# Substitutions in a nanobody against a stress-response A/B barrel protein

The surface covered by the nanobody comprised a short stretch of helix, an adjoining loop and neighbouring strand residues. It belonged to a stress-response A/B barrel domain-containing protein from leotiomyceta, and it combined nonpolar side chains with exposed backbone and charged groups. All structures and binding effects described here, however plausible, were computed rather than measured.

Target sequence: MSTKPIRRVTLFKIPTEEGQEQLLAKYRTLPQEALKDGAPYLLDIQAGKAFPDQRAQDFTLAVSTVFKNKEDMLFYDTECTGHAGIKKVAMAVHEGVMIVYFESIFD

Starting nanobody (VHH) sequence: QWQLVESGGGLVQAGGSLRLSCTASGFPVRDFFMGWYRQTAGNEREWVAFIYRFGATVYADSVKGRFTISRDNAKNTVYLQMNSLKPEDTAVYYCAAISVTTGDTSWGQGTPVTVSS

Predicted complex (target, then binder):
Amino acid sequence: MSTKPIRRVTLFKIPTEEGQEQLLAKYRTLPQEALKDGAPYLLDIQAGKAFPDQRAQDFTLAVSTVFKNKEDMLFYDTECTGHAGIKKVAMAVHEGVMIVYFESIFD
Amino acid sequence: QWQLVESGGGLVQAGGSLRLSCTASGFPVRDFFMGWYRQTAGNEREWVAFIYRFGATVYADSVKGRFTISRDNAKNTVYLQMNSLKPEDTAVYYCAAISVTTGDTSWGQGTPVTVSS
Repeated sequence: MSTKPIRRVTLFKIPTEEGQEQLLAKYRTLPQEALKDGAPYLLDIQAGKAFPDQRAQDFTLAVSTVFKNKEDMLFYDTECTGHAGIKKVAMAVHEGVMIVYFESIFD
Repeated sequence: QWQLVESGGGLVQAGGSLRLSCTASGFPVRDFFMGWYRQTAGNEREWVAFIYRFGATVYADSVKGRFTISRDNAKNTVYLQMNSLKPEDTAVYYCAAISVTTGDTSWGQGTPVTVSS
């Protein structure tokens, strides 16, 4: 069985600049708010606005997260209060979301 | 060999300050999730402070406002500045490097800190 970290890409369709800034504000505090048993557990986080491009298919904000394993990703989705705050803002501002996760062939 | 070497521990009176250093060899600290743990006898190690690869920092509630983690990539070193030390800060302090490519943690051998009243 693989012991590689899980890398996750999340793309949001957020049509307004205000909505993009509201969601990014939540991501800015995620490094301090994403705790499991009181300790940080996300190995890496990146987030930013997409540059305009036809190939972006109206996705306007991109996020990358790295988890030690699938159990931590499940915790992120179902128990993490830092992420719950992000999900609330995202639901208010986005018109679509794409999530893929994978083990990198280079890890 | 990958190594982490802590230094800067010692005996200090309550209210004093110490600066711990953790120098890495064999890998660049800028590529790792770096942090400090501490351990008292008979207890599990508890996290103290971490610095993400992108520079964000996070602190345990018990040290927030008193301790500061920082990184000097040119010296391949992570620091823990400990101010306003309390007797309950007495512990062996360990540097940790967590790989974002494997999820594995590398540990230093620890540096003891004693805070006397």

Numbering is sequential along each chain and follows no antibody scheme. Initially, binder residues F33, W47, F50 and V58 gathered around the target's loop residue P40. From CDR2, Y52, F54 and A56 covered P31 in the target helix, T57 and V58 met the adjacent Q32, and R53 paired with target D44. In CDR3, V100 rested against target L43. Each design was compared with the best one obtained up to that point, called the working design.

## R53Y

After R53Y, predicted binding to the target was greatly reduced. In CDR2, R53 had lain against the target's strand residue D44 and formed a salt bridge with it. Tyrosine cannot supply that positive charge, which probably explains the loss, although the variant could not be placed reliably on the target. The starting sequence remained the working design.

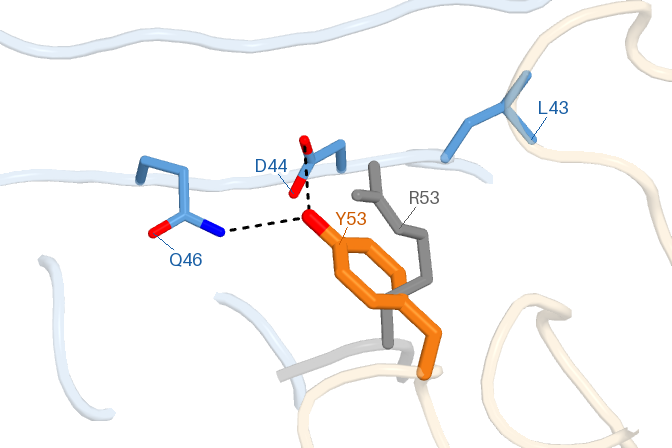
R53Y beside target L43, D44 and Q46, with the old side chain in gray, the new one in orange and target residues in blue. Only one of the repeated predictions is pictured each time, with dashes for its possible hydrogen bonds; the description keeps to bonds found in a majority of the models.

## Y52W

Within the binder, Y52W sharply decreased the computed affinity. The CDR2 tyrosine had both contacted target P31 and hydrogen-bonded to its backbone. No dependable pose emerged for tryptophan, whose larger ring and differently placed donor may have been unable to reproduce this pairing. Y52 was kept.

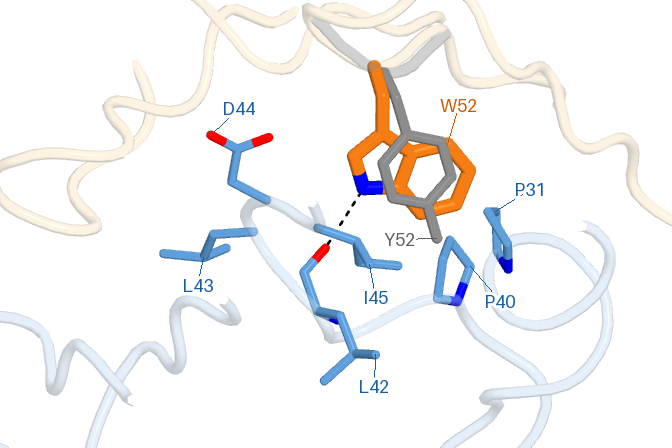
Y52W among target P31, P40 and L42 to I45.

## Y52H

With Y52H, modelled binding came out weaker than for the working design, and the substitution was dropped. Histidine can donate a hydrogen bond, but it is shorter than tyrosine and might not reach the backbone of target P31. Its placement was too uncertain to confirm this.

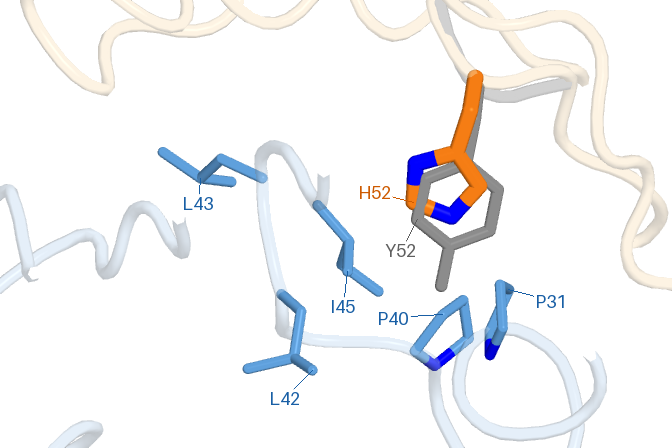
Y52H with target P31, P40, L42, L43 and I45.

## V100Y

The model indicated that V100Y greatly weakened the interface. V100 in CDR3 had made a compact hydrophobic contact with target L43. A long, polar-tipped aromatic side chain may not have fitted the same space, though no trustworthy complex was available to show a clash. Valine stayed.

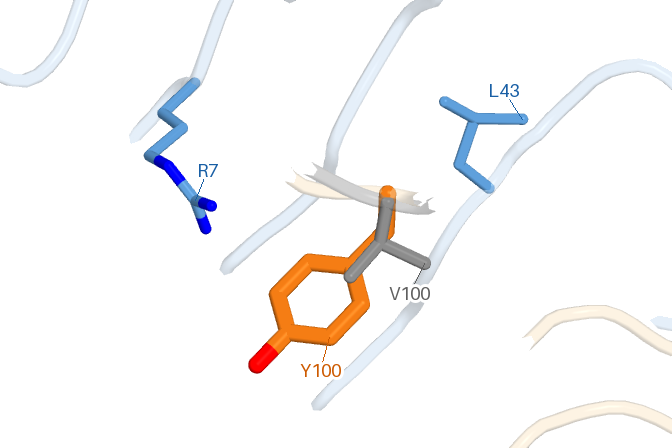
V100Y near target R7 and L43.

## T102N

The T102N variant's affinity was estimated to be lower than that of the working design, so threonine was retained. This CDR3 residue had only grazed target T3 and P5, and the variant's binding mode was unresolved. The contacts did not explain the decline.

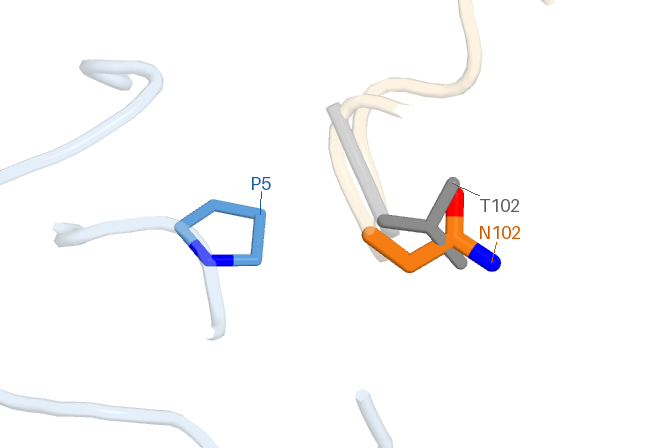
T102N beside target P5.

## T101N

Relative to the working design, T101N raised the predicted affinity. T101 in CDR3 had made only glancing contact with target P5, R7 and D107, whereas asparagine formed a hydrogen bond to R7. Its amide extends farther than the threonine hydroxyl and can both donate and accept hydrogen bonds, which plausibly suited this charged patch. T101N entered the working design.

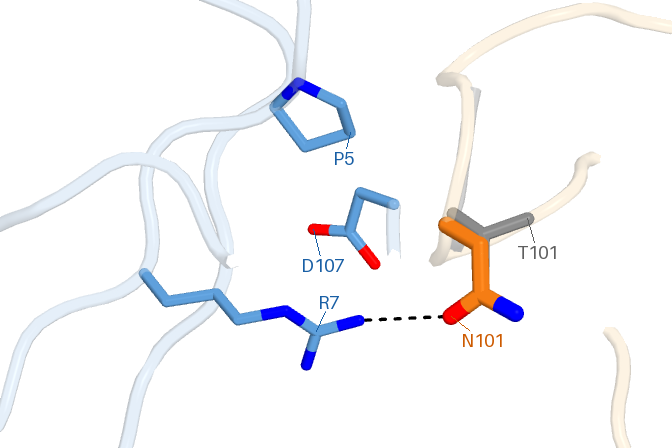
T101N with target P5, R7 and D107.

## T57I

After T57I, computed binding was much reduced, and the substitution was discarded. This CDR2 position hydrogen-bonded to target Q32 through its backbone both before and after, so the contacts left the loss unexplained. The threonine hydroxyl may have mattered to the loop's own shape or solvation.

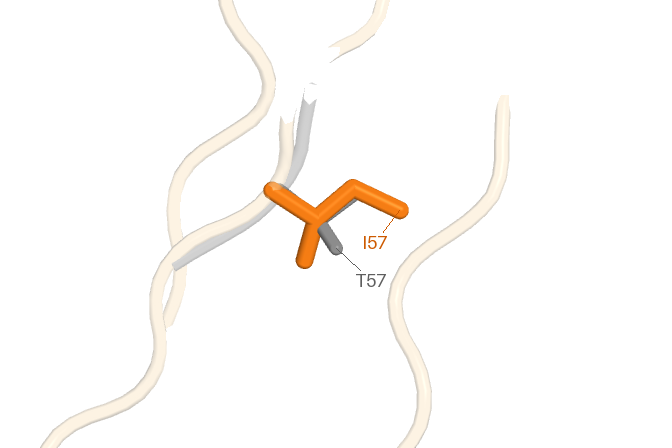
T57I, with no target residue close enough to be drawn.

## Y52W in the T101N background

Introduced alongside N101, Y52W again decreased the predicted affinity severely. Here tryptophan lay against target P31 and P40 and hydrogen-bonded to the backbone of L42, while the tyrosine's bond to the P31 backbone was gone. The new contacts apparently did not compensate, and the working design kept Y52.

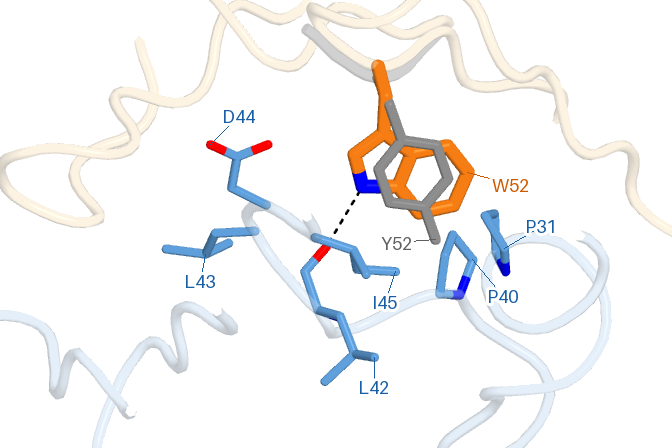
Y52W in the T101N background, with target P31, P40 and L42 to I45.

## F54Y

With F54Y, predicted binding came out far weaker than for the working design. F54 in CDR2 had spanned target P31 and I45, linking helix and strand through nonpolar contact. An added hydroxyl could be costly to accommodate there, although the variant gave no reliable pose to examine. Phenylalanine was retained.

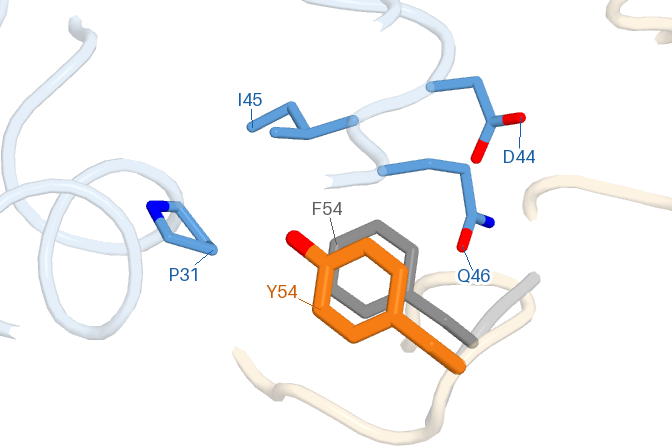
F54Y near target P31, D44, I45 and Q46.

## G103E

According to the model, G103E weakened the interface substantially, and it was not adopted. The CDR3 glycine had only skimmed target P5, L43 and K68. Glutamate might in principle pair with that lysine, but no well-defined complex resulted. The loop may have needed glycine's small size or backbone freedom.

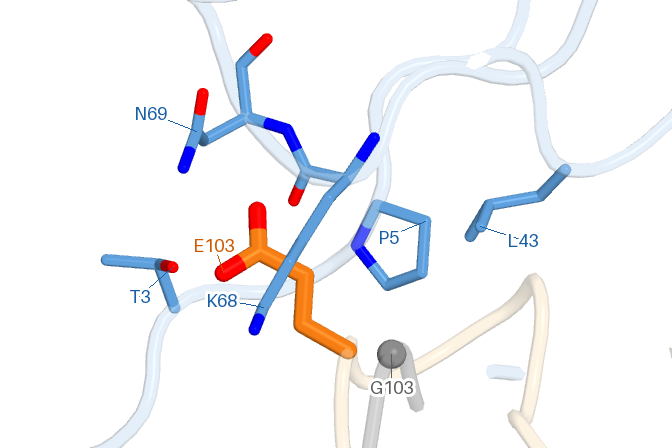
G103E laid onto the earlier design's pose, with target T3, P5, L43, K68 and N69.

## F50Y

The F50Y variant's affinity was estimated to be close to that of the working design. At this CDR2 position, either ring rested on target P40, suggesting that the aromatic face supplied the contact and the hydroxyl added little. The substitution was not carried forward.

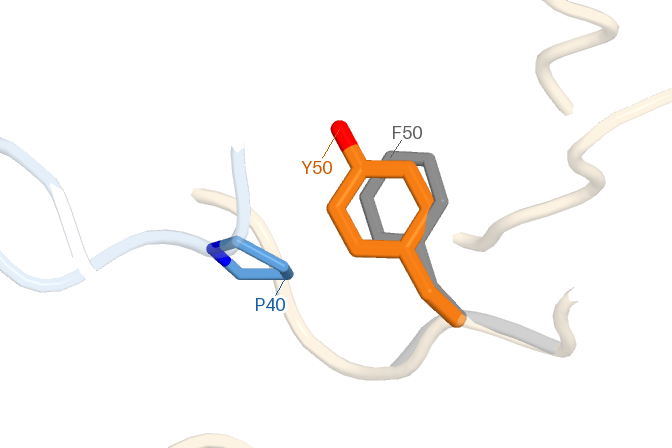
F50Y beside target P40.

## F33L

F33L raised the expected affinity relative to the working design. In CDR1, phenylalanine had contacted target P40, whereas leucine engaged L43. The branched aliphatic side chain may have fitted better against the target leucine while other binder residues still covered P40. The gain came despite the loss of a hydrogen bond from framework residue W47 to the backbone of target G38. The working design became F33L/T101N.

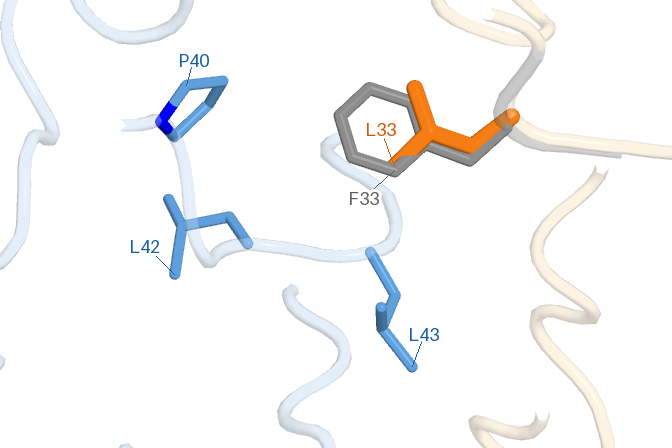
F33L with target P40, L42 and L43.

## T105V

Modelled binding after T105V was markedly reduced, so T105 stayed. Neither side chain made persistent contact with the target from this CDR3 position. However, binder N101, which in the working design now hydrogen-bonded to target D107, switched back to R7. Replacing a hydroxyl with a methyl group may have altered the loop indirectly, though the switch alone did not establish the cause.

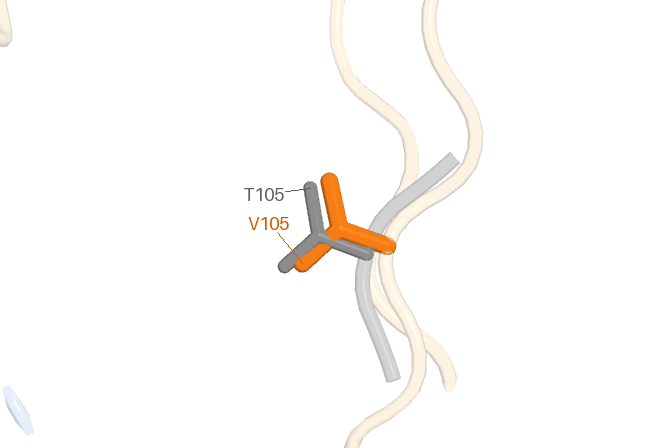
T105V, with no target residue near enough to appear.

## V58A

In CDR2, V58A decreased the binder's computed affinity. Valine had bridged target Q32 and P40, whereas alanine reached only Q32. The missing nonpolar contact with the proline was the likely cost, and the working design was left unchanged.

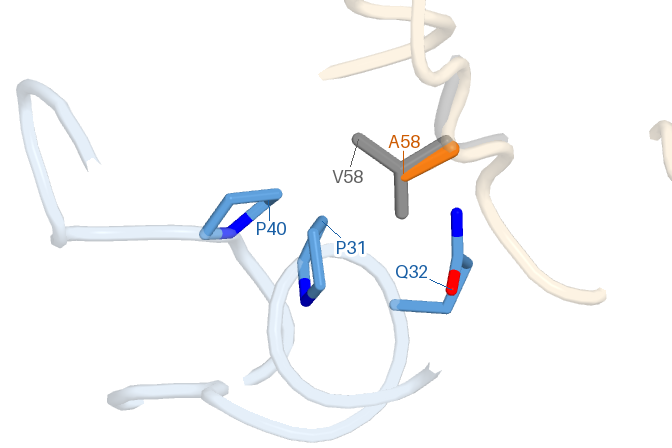
V58A near target P31, Q32 and P40.

## V58Y

With V58Y, binding was predicted to be much weaker than for the working design. The variant had no credible placement in which to trace valine's former contacts with target Q32 and P40. Together with the alanine result, this suggested a space suited to a medium-sized side chain, and V58 was kept.

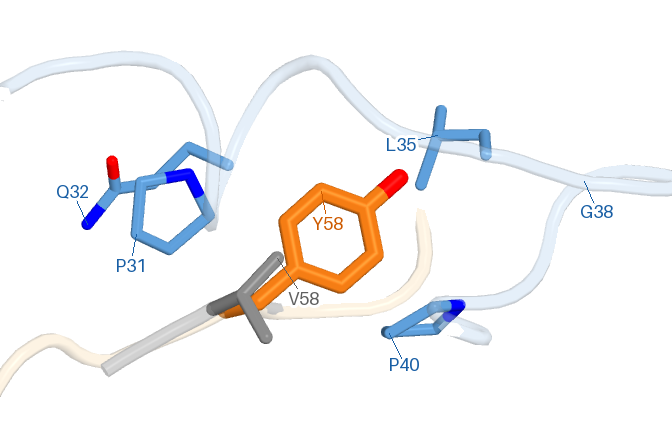
V58Y among target P31, Q32, L35, G38 and P40.

## F50W

The model indicated that F50W strengthened the interface. Tryptophan preserved the phenylalanine's contact with target P40 and extended it to Y41. Aromatic faces associate well with proline rings, and the broader indole probably helped by covering more of the target loop, which tyrosine at this position had not done. The working design became F33L/F50W/T101N.

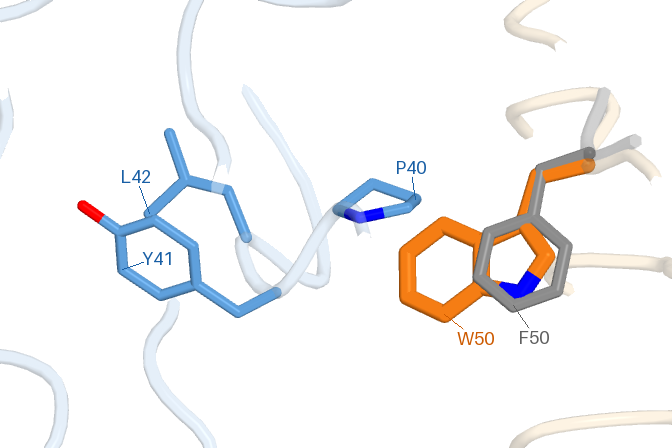
F50W with target P40, Y41 and L42.

## G103W

The G103W variant's affinity was estimated to be far below that of the working design, and glycine remained. Its light contacts with target P5, L43 and K68 gave way to an undetermined binding mode. Since acidic and aromatic replacements both fared badly, limited space or a backbone constraint seemed likelier than an effect of charge.

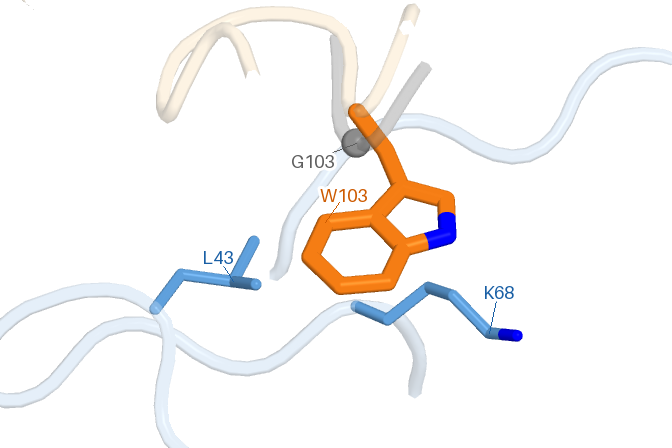
G103W beside target L43 and K68.

## Y52R

Relative to the working design, Y52R greatly lowered the predicted affinity. Arginine hydrogen-bonded to the backbone of target L42 and L43 in place of the tyrosine's interactions with P31. Binder F54 also lost contact with target I45, and binder A56 with P31. The substitution thus appeared to disturb the wider seating of CDR2, and it was set aside.

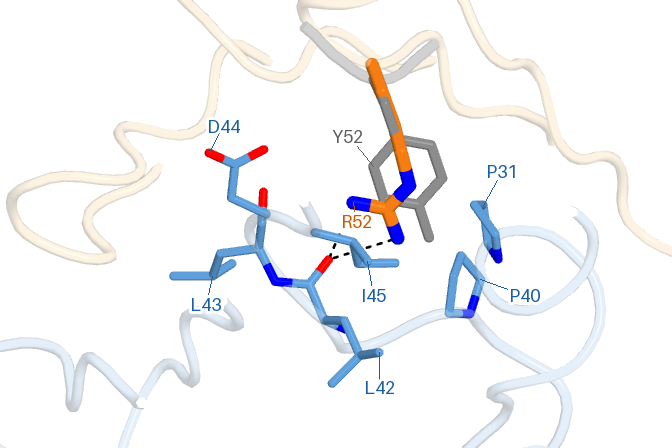
Y52R among target P31, P40 and L42 to I45.

## F54Y in the F33L/F50W/T101N background

After F54Y in this background, computed binding was reduced. Phenylalanine had lain against target P31, D44 and I45, but tyrosine merely brushed D44 and Q46. Binder Y52 also traded its hydrogen bond to the P31 backbone for one to the L42 backbone and gained contact with L43 and D44. The added hydroxyl seemed to draw both rings away from their earlier arrangement, and F54 was retained.

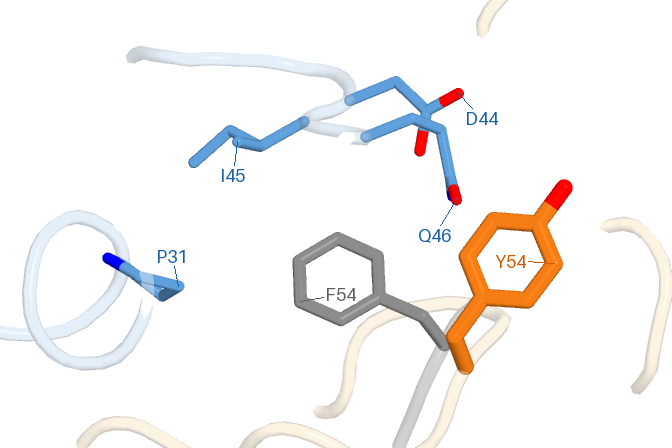
F54Y in the F33L/F50W/T101N background, with target P31, D44, I45 and Q46.

## The final design and the target's preferences

The best design overall was F33L/F50W/T101N. It was predicted to bind far better than the starting nanobody, and its interface was modelled with confidence.

Final sequence: QWQLVESGGGLVQAGGSLRLSCTASGFPVRDFLMGWYRQTAGNEREWVAWIYRFGATVYADSVKGRFTISRDNAKNTVYLQMNSLKPEDTAVYYCAAISVNTGDTSWGQGTPVTVSS

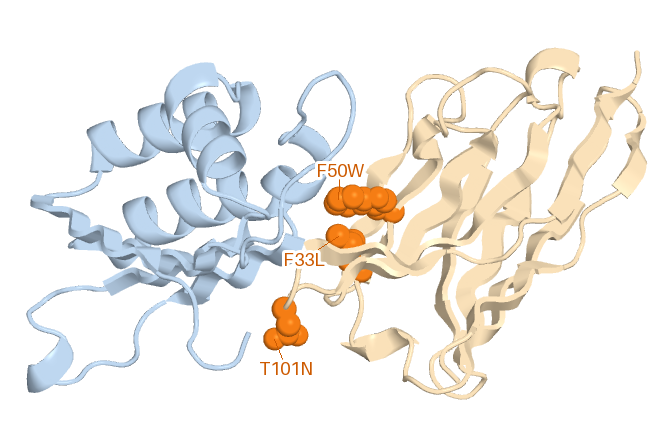
The whole final complex, with the target in pale blue, the binder in pale orange and the side chains of F33L/F50W/T101N as orange spheres.

The predictions favored an interface carried largely by CDR2. Tyrosine at binder position 52 supplied a hydrogen bond to the backbone of target P31, arginine at 53 a salt bridge to D44, and phenylalanine at 54 a nonpolar face against P31 and I45. Binder A56 and T57 added contact with the helix. Around target P40, which framework residue W47 also covered, the preferred side chains were a broad aromatic at binder position 50 and a medium-sized valine at 58. Target L43 was best matched by aliphatic residues, leucine at 33 and valine at 100, and the target's R7 and D107 patch by asparagine at 101.

The predictions disfavored removing the charge at binder position 53, replacing Y52, adding a hydroxyl at 54, shrinking V58, and introducing bulky side chains at 58, 100 or 103. They also favored keeping the threonines at 57, 102 and 105, although these side chains did little directly against the target. New hydrogen bonds from position 52 to the backbone of target L42 or L43 brought no net predicted benefit when the bond to P31 was lost.